Designing a nanobody against a bacterial DUF2283 protein

A leucine on a loop of the target, a bacterial DUF2283 domain-containing protein, is ringed by five side chains of the starting nanobody. The rest of the site lies mostly on strands, where hydrophobic and acidic residues mingle. All structures and binding outcomes here are computed, and none has been measured.

Target sequence: MKVHFDEKLDALYFHLDDSKIVESEEIQPGIIFDFNDQNQVVGIEIIQVRTRIPHANFKKIELEVS

Starting nanobody: QVQLVESGGGLVQPGGSLRLSCAASGFTLRHYTMYWVRQAPGKGPEWLSHMYRSSSAVKYTDSVKGRFTISRDNAKNTLYLQMNSLKPDDTAVYYCVAVHLAYRDLDYWGQGTQVTVSS

In silico complex, binder last:
Amino acid sequence: MKVHFDEKLDALYFHLDDSKIVESEEIQPGIIFDFNDQNQVVGIEIIQVRTRIPHANFKKIELEVS
Amino acid sequence: QVQLVESGGGLVQPGGSLRLSCAASGFTLRHYTMYWVRQAPGKGPEWLSHMYRSSSAVKYTDSVKGRFTISRDNAKNTLYLQMNSLKPDDTAVYYCVAVHLAYRDLDYWGQGTQVTVSS
């Protein structure tokens, strides 16, 4: 799983799987899902990130596994 | 074959208006985040405005906010830039660019259209 923040677009992209994107849908305002041919989510784009998380620090991302 | 073709540029007097078009072929334009970018002689590229893919959300740089309007016609697979209150400083080649964050190295660029604002 890879996470990319694009500063110019103010958008996060979550790469969940490498399979081909065949369809995309904005499921909520500013949240776009990418789907493969098995209708599985393979990517997520979140736009206008600074508005949603005004004090976020994208230089560090912490993942906790329990 | 993927292609972006800009049109609508030309010579206009200060204070005038132009509408640029960017026709896409070989892909569905609304599935890409679309930019307008301009490059004036001797200057680096200026990323003016974009419309997010699969969304109606837009953003403008301060230099054009309030004067330029980006829009998209999904039925015509075409992006537009309405430019009002044009100034000599708006003189540049204007490009449309298609971006998808899943494919960061595969931006598509048009050939550009010249806009000249002078008396």

Numbering is sequential along each chain, not by an antibody scheme. The leucine is the target's L9, touched by the binder's T33, Y35, H50, Y52 and L101. Every change is made to the binder, and each design is built on and compared with the best so far, called the template.

1. What's the verdict on R53Q? Unfavourable, with weaker predicted binding. In CDR2, R53 forms salt bridges with the target's D34 and E45, hydrogen bonds to S24 and rests against I32. Glutamine manages only a hydrogen bond to the S24 backbone, and the pose shifts, breaking the bond from binder Y52 to the L9 backbone. The missing positive charge is the likely cause.

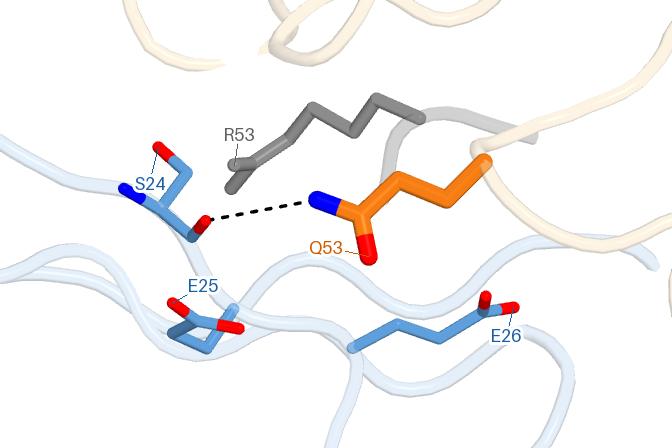
R53Q near target S24, E25 and E26, with the old binder laid onto the new pose, the old side chain gray, the new one orange and target residues blue. Only one of the repeated predictions is pictured each time, with dashes for its possible hydrogen bonds; the discussion ignores those that don't recur across predictions.

2. Could Y52K+R53W cost the binder some of its grip? Yes, the predicted grip loosens greatly. The model finds no dependable pose. These CDR2 changes remove both the tyrosine lying against target L9 and I47 and the arginine paired with D34 and E45, so their effects cannot be separated.

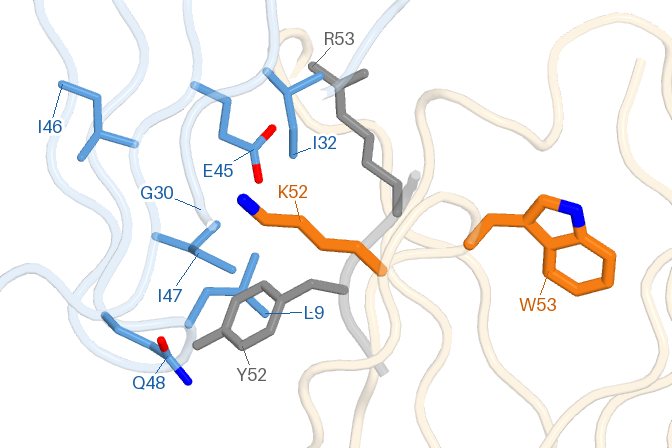
Y52K+R53W laid onto the earlier pose, near target L9, I32, E45 and I47.

3. Is R53G+A102S a gain-of-affinity pair? No, predicted affinity falls sharply. How this design would dock is uncertain. Glycine has no side chain to reach the target's acids, while serine in CDR3 puts a hydroxyl where A102 meets target Y13. Either could contribute.

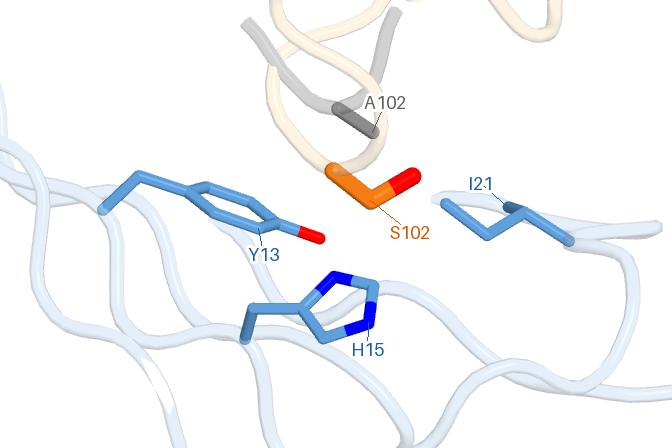
A102S beside target Y13, H15 and I21.

4. How does R53M fare? Badly, with far weaker predicted binding. No reliable pose emerges. Methionine is long and flexible, like arginine, but cannot form salt bridges with target D34 and E45. Together with R53Q, this suggests that length without charge is not enough.

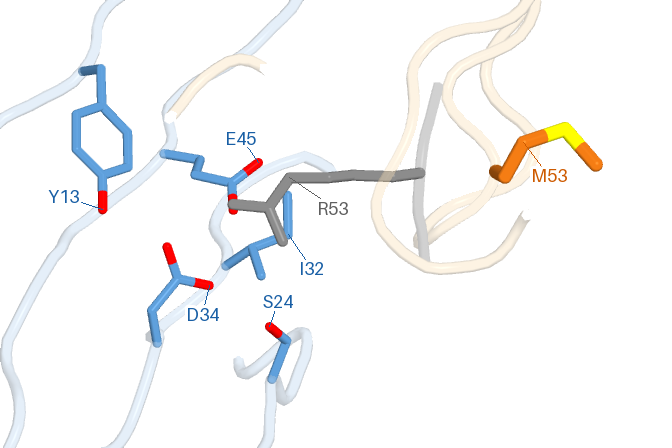
R53M among target Y13, S24, I32, D34 and E45.

5. Might Y35N+R104Q loosen the binder's hold? No, the modelled hold stays about the same. In CDR1, asparagine only grazes target L9, where tyrosine covers both K8 and L9. In CDR3, glutamine still touches target H4 but loses arginine's hydrogen bond. Binder S54 gains one to E26, which may compensate. The template stays.

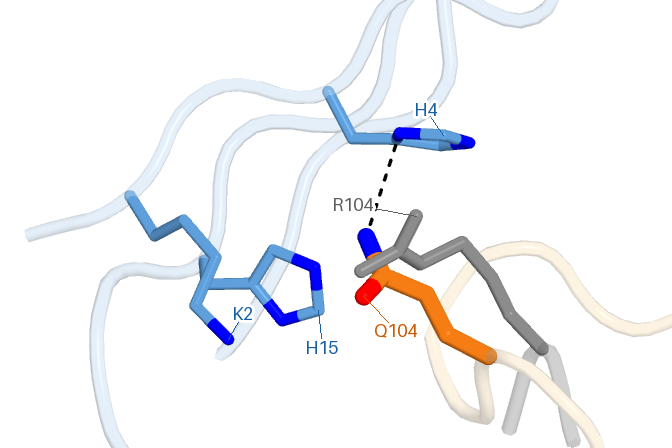
R104Q near target K2, H4 and H15.

6. Does Y52T+A57L raise affinity? No, it lowers predicted affinity. Threonine is probably too short to copy the hydrogen bond from Y52 to the target's L9 backbone, and leucine adds bulk in CDR2 where A57 just brushes I47 and Q48. With no trustworthy pose, the cause stays open.

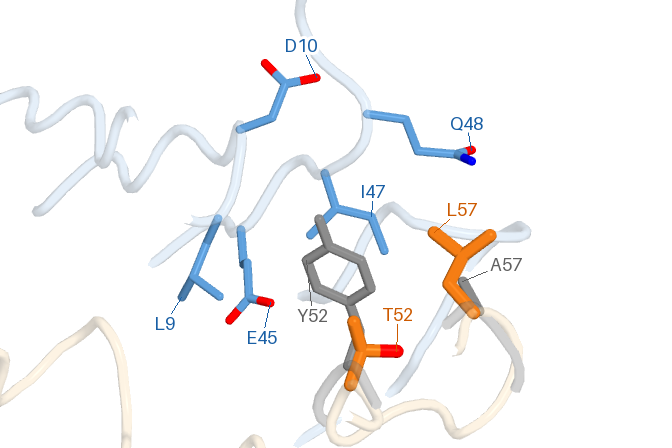
Y52T+A57L near target L9, I47 and Q48.

7. What's the verdict on S54L? Favourable: predicted binding improves. Serine in CDR2 touches target I32, whereas leucine lies along S24 and E25, plausibly covering more of that strand, since even polar residues offer carbon to pack against. Binder Y52 also reaches Q48, though Y35 slips off K8 and L9, and L101 off L9. This design becomes the template.

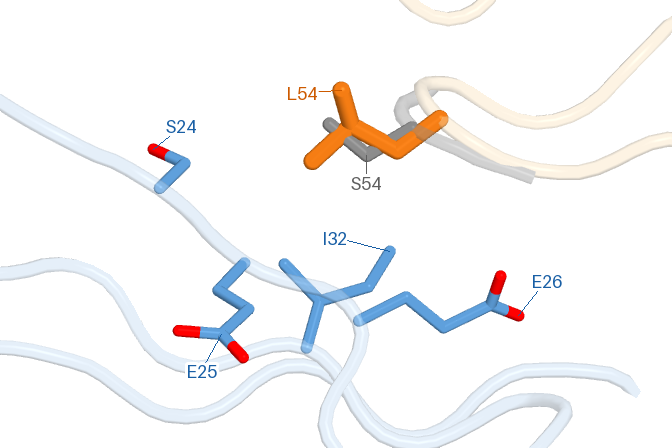
S54L with target S24, E25, E26 and I32.

8. Could Y52E+Y103I weaken the grip? Yes, the computed grip is far weaker. Glutamate keeps contact with target I47 but loses L9 and Q48, and it brings a negative charge close to E45, which probably repels it. In CDR3, isoleucine also gives up the contact between Y103 and target I21.

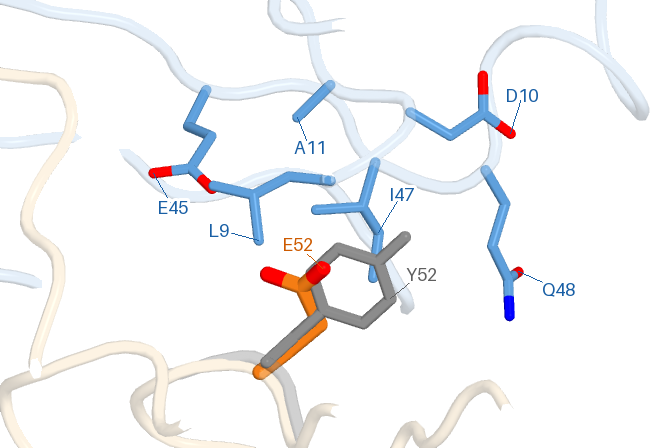
Y52E near target L9, E45, I47 and Q48.

9. Is T33R+Y52F a gain for affinity? No, it is a large predicted loss. The model cannot place this binder with confidence. Arginine may crowd target L9, which the small T33 touches from CDR1, and phenylalanine lacks the hydroxyl that presumably bonds to the L9 backbone. Neither effect is isolated.

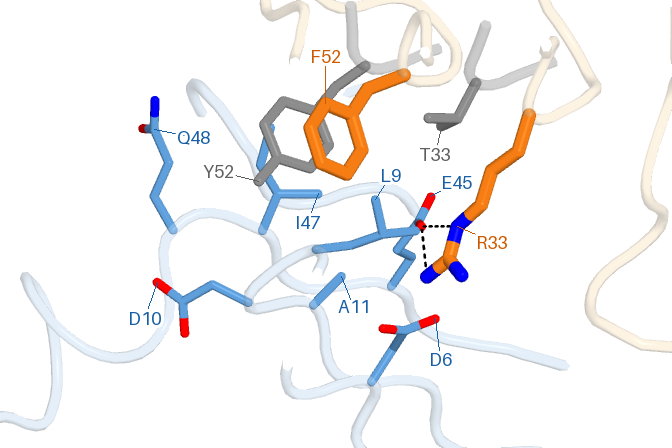
T33R+Y52F around target D6, L9, E45 and I47.

10. What is the verdict on A57V? Neutral, with predicted binding about the same. Valine settles against target I47 and Q48, which alanine hardly reaches. Binder Y35 and L101 regain L9, but Y52 loses Q48 and L101 loses A11, so the exchanges may cancel. The change is not kept here.

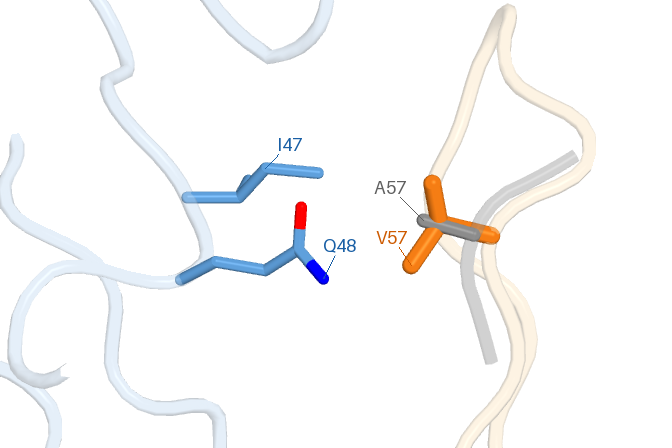
A57V beside target I47 and Q48.

11. Could Y52L+R104Y cost the binder some grip? Yes, a great deal, by prediction. Leucine retains target I47 but loses Q48 and L9, backbone hydrogen bond included. Tyrosine at 104 touches target H4, where the template's arginine now has no lasting contact. That addition apparently cannot offset the loss at 52.

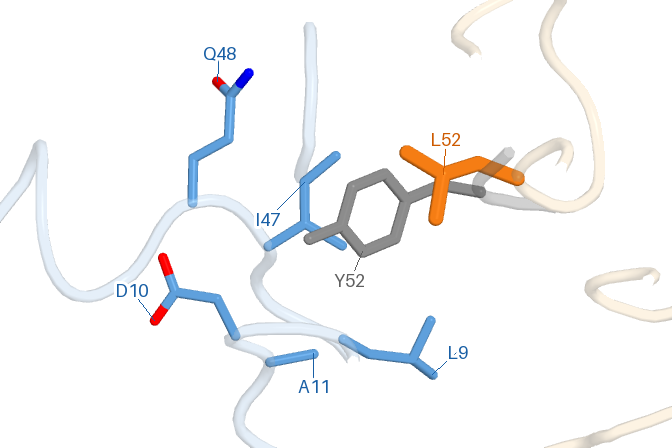
Y52L near target L9, I47 and Q48.

12. Does S55T+R104P increase affinity? Yes, predicted affinity improves. In CDR2, threonine's extra methyl group may explain why it sits against target E26, which serine only skims in the template. Proline, like the arginine it replaces, makes no stable contact. It might stiffen CDR3, but the contacts cannot show that. Both changes enter the template.

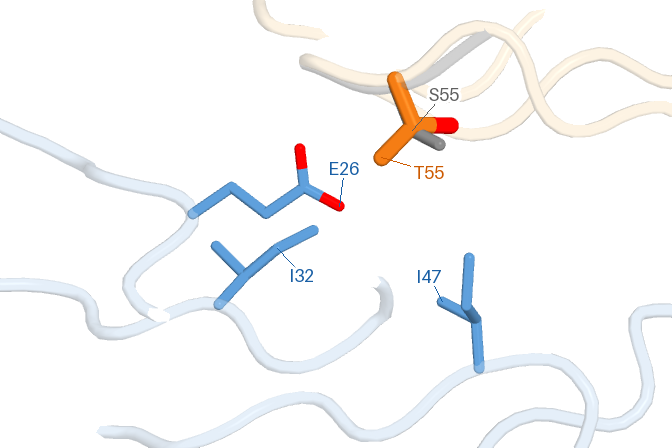
S55T with target E26, I32 and I47.

13. How does Y35W+A57V fare? Well, as predicted binding strengthens. Tryptophan's larger ring system reaches target K8 and L9, which Y35 no longer holds steadily. Valine again meets I47 and Q48, while binder Y52 loses Q48. A57V alone is neutral on the earlier template, which points to tryptophan, although the two may cooperate. Both are carried forward.

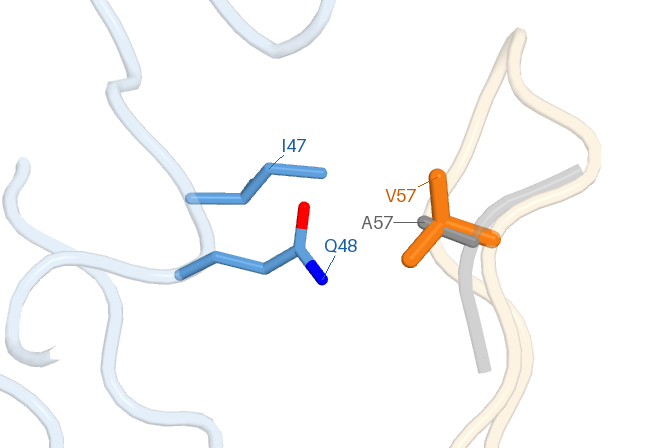
A57V against target I47 and Q48.

14. Might L54Y+V99I loosen the hold? Yes, the modelled hold weakens. Tyrosine keeps target S24 but loses E25, so its flat ring may fit this strand less well than leucine does. In CDR3, isoleucine only grazes target L9, as valine does, though a hidden cost there cannot be excluded.

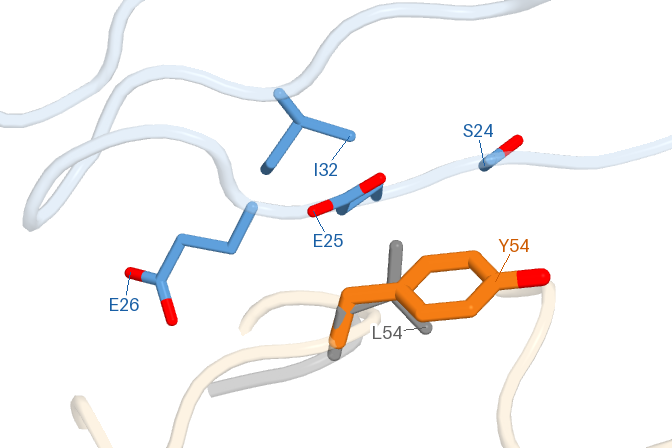
L54Y with target S24, E25, E26 and I32.

15. Is Y52S+L54G a gain-of-affinity pair? No, predicted affinity drops steeply. Serine touches target I47 but not L9, and glycine abandons S24 and E25. Binder W47 and T55 also lose K8 and E26. New contacts from binder H31 to S24 and H100 to Y13 seem a poor exchange for two shrunken side chains.

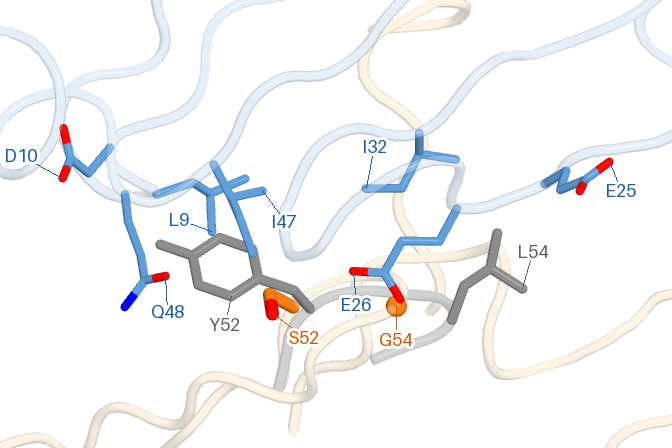
Y52S+L54G near target L9, E25, E26 and I47.

16. What's the verdict on K59F+Y103K? Neutral: computed binding is essentially unchanged. K59 in CDR2 scarcely meets target Q48, and phenylalanine finds no steady partner. Lysine at 103 loses target I21, while binder Y52 regains Q48. The I21 contact therefore looks dispensable, and the template stands.

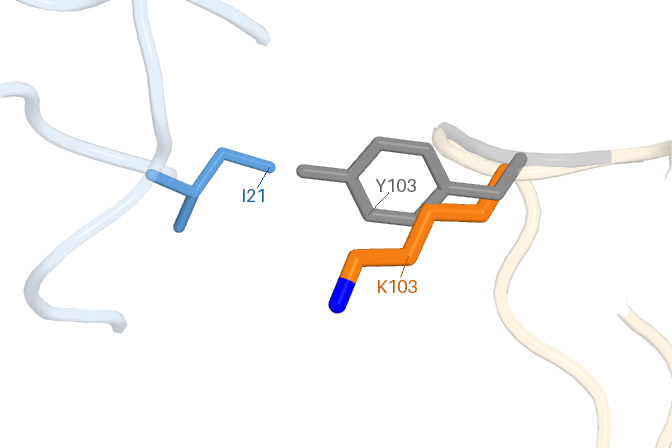
Y103K beside target I21.

17. Could W35Y+T55S cost the binder some of its grip? Yes, the predicted grip loosens. With the starting residues restored, position 35 keeps target L9 but loses K8, and position 55 only brushes E26 and I47. This supports the larger side chains as a pair, without dividing the credit.

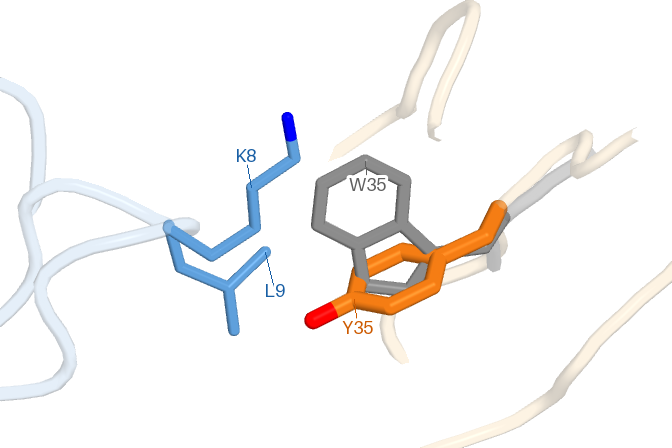
W35Y beside target K8 and L9.

The best overall is design 13, which carries Y35W+S54L+S55T+A57V+R104P. It has a confidently modelled interface and is predicted to bind far better than the start.

Final nanobody: QVQLVESGGGLVQPGGSLRLSCAASGFTLRHYTMWWVRQAPGKGPEWLSHMYRLTSVVKYTDSVKGRFTISRDNAKNTLYLQMNSLKPDDTAVYYCVAVHLAYPDLDYWGQGTQVTVSS

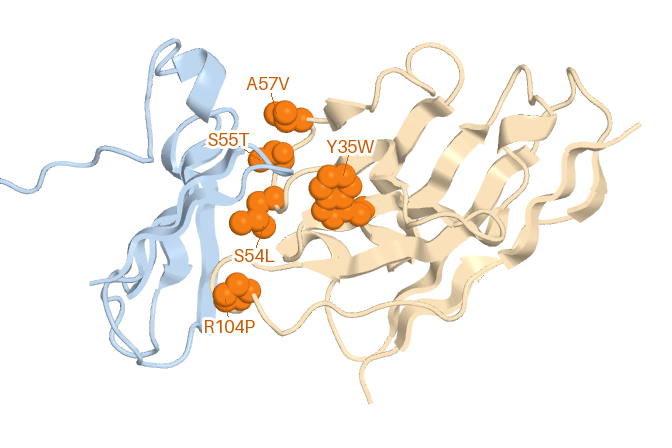
The final complex, with the target pale blue, the binder pale orange and side chains that differ from the start shown as orange spheres.

The predictions favour a binder anchored by two CDR2 residues. Position 53 wants arginine's positive charge against target D34 and E45. Position 52 appears to want tyrosine, which spans L9 and I47 and hydrogen bonds to the L9 backbone. Every design replacing it fares worse, though each also carries a second change.

Around these anchors, the predictions favour closer packing: leucine at 54 along target S24 and E25 and, with less certain individual credit, tryptophan at 35 over K8 and L9, threonine at 55 against E26 and valine at 57 against I47 and Q48. Binder T33, W47 and H50 complete the cover of the K8 and L9 loop, while L101 and A102 meet target Y13. Positions 59, 103 and 104 seem more tolerant. The things to avoid are an uncharged residue at 53, any loss of tyrosine at 52, including an acid facing E45, and probably glycine or a bulky ring at 54.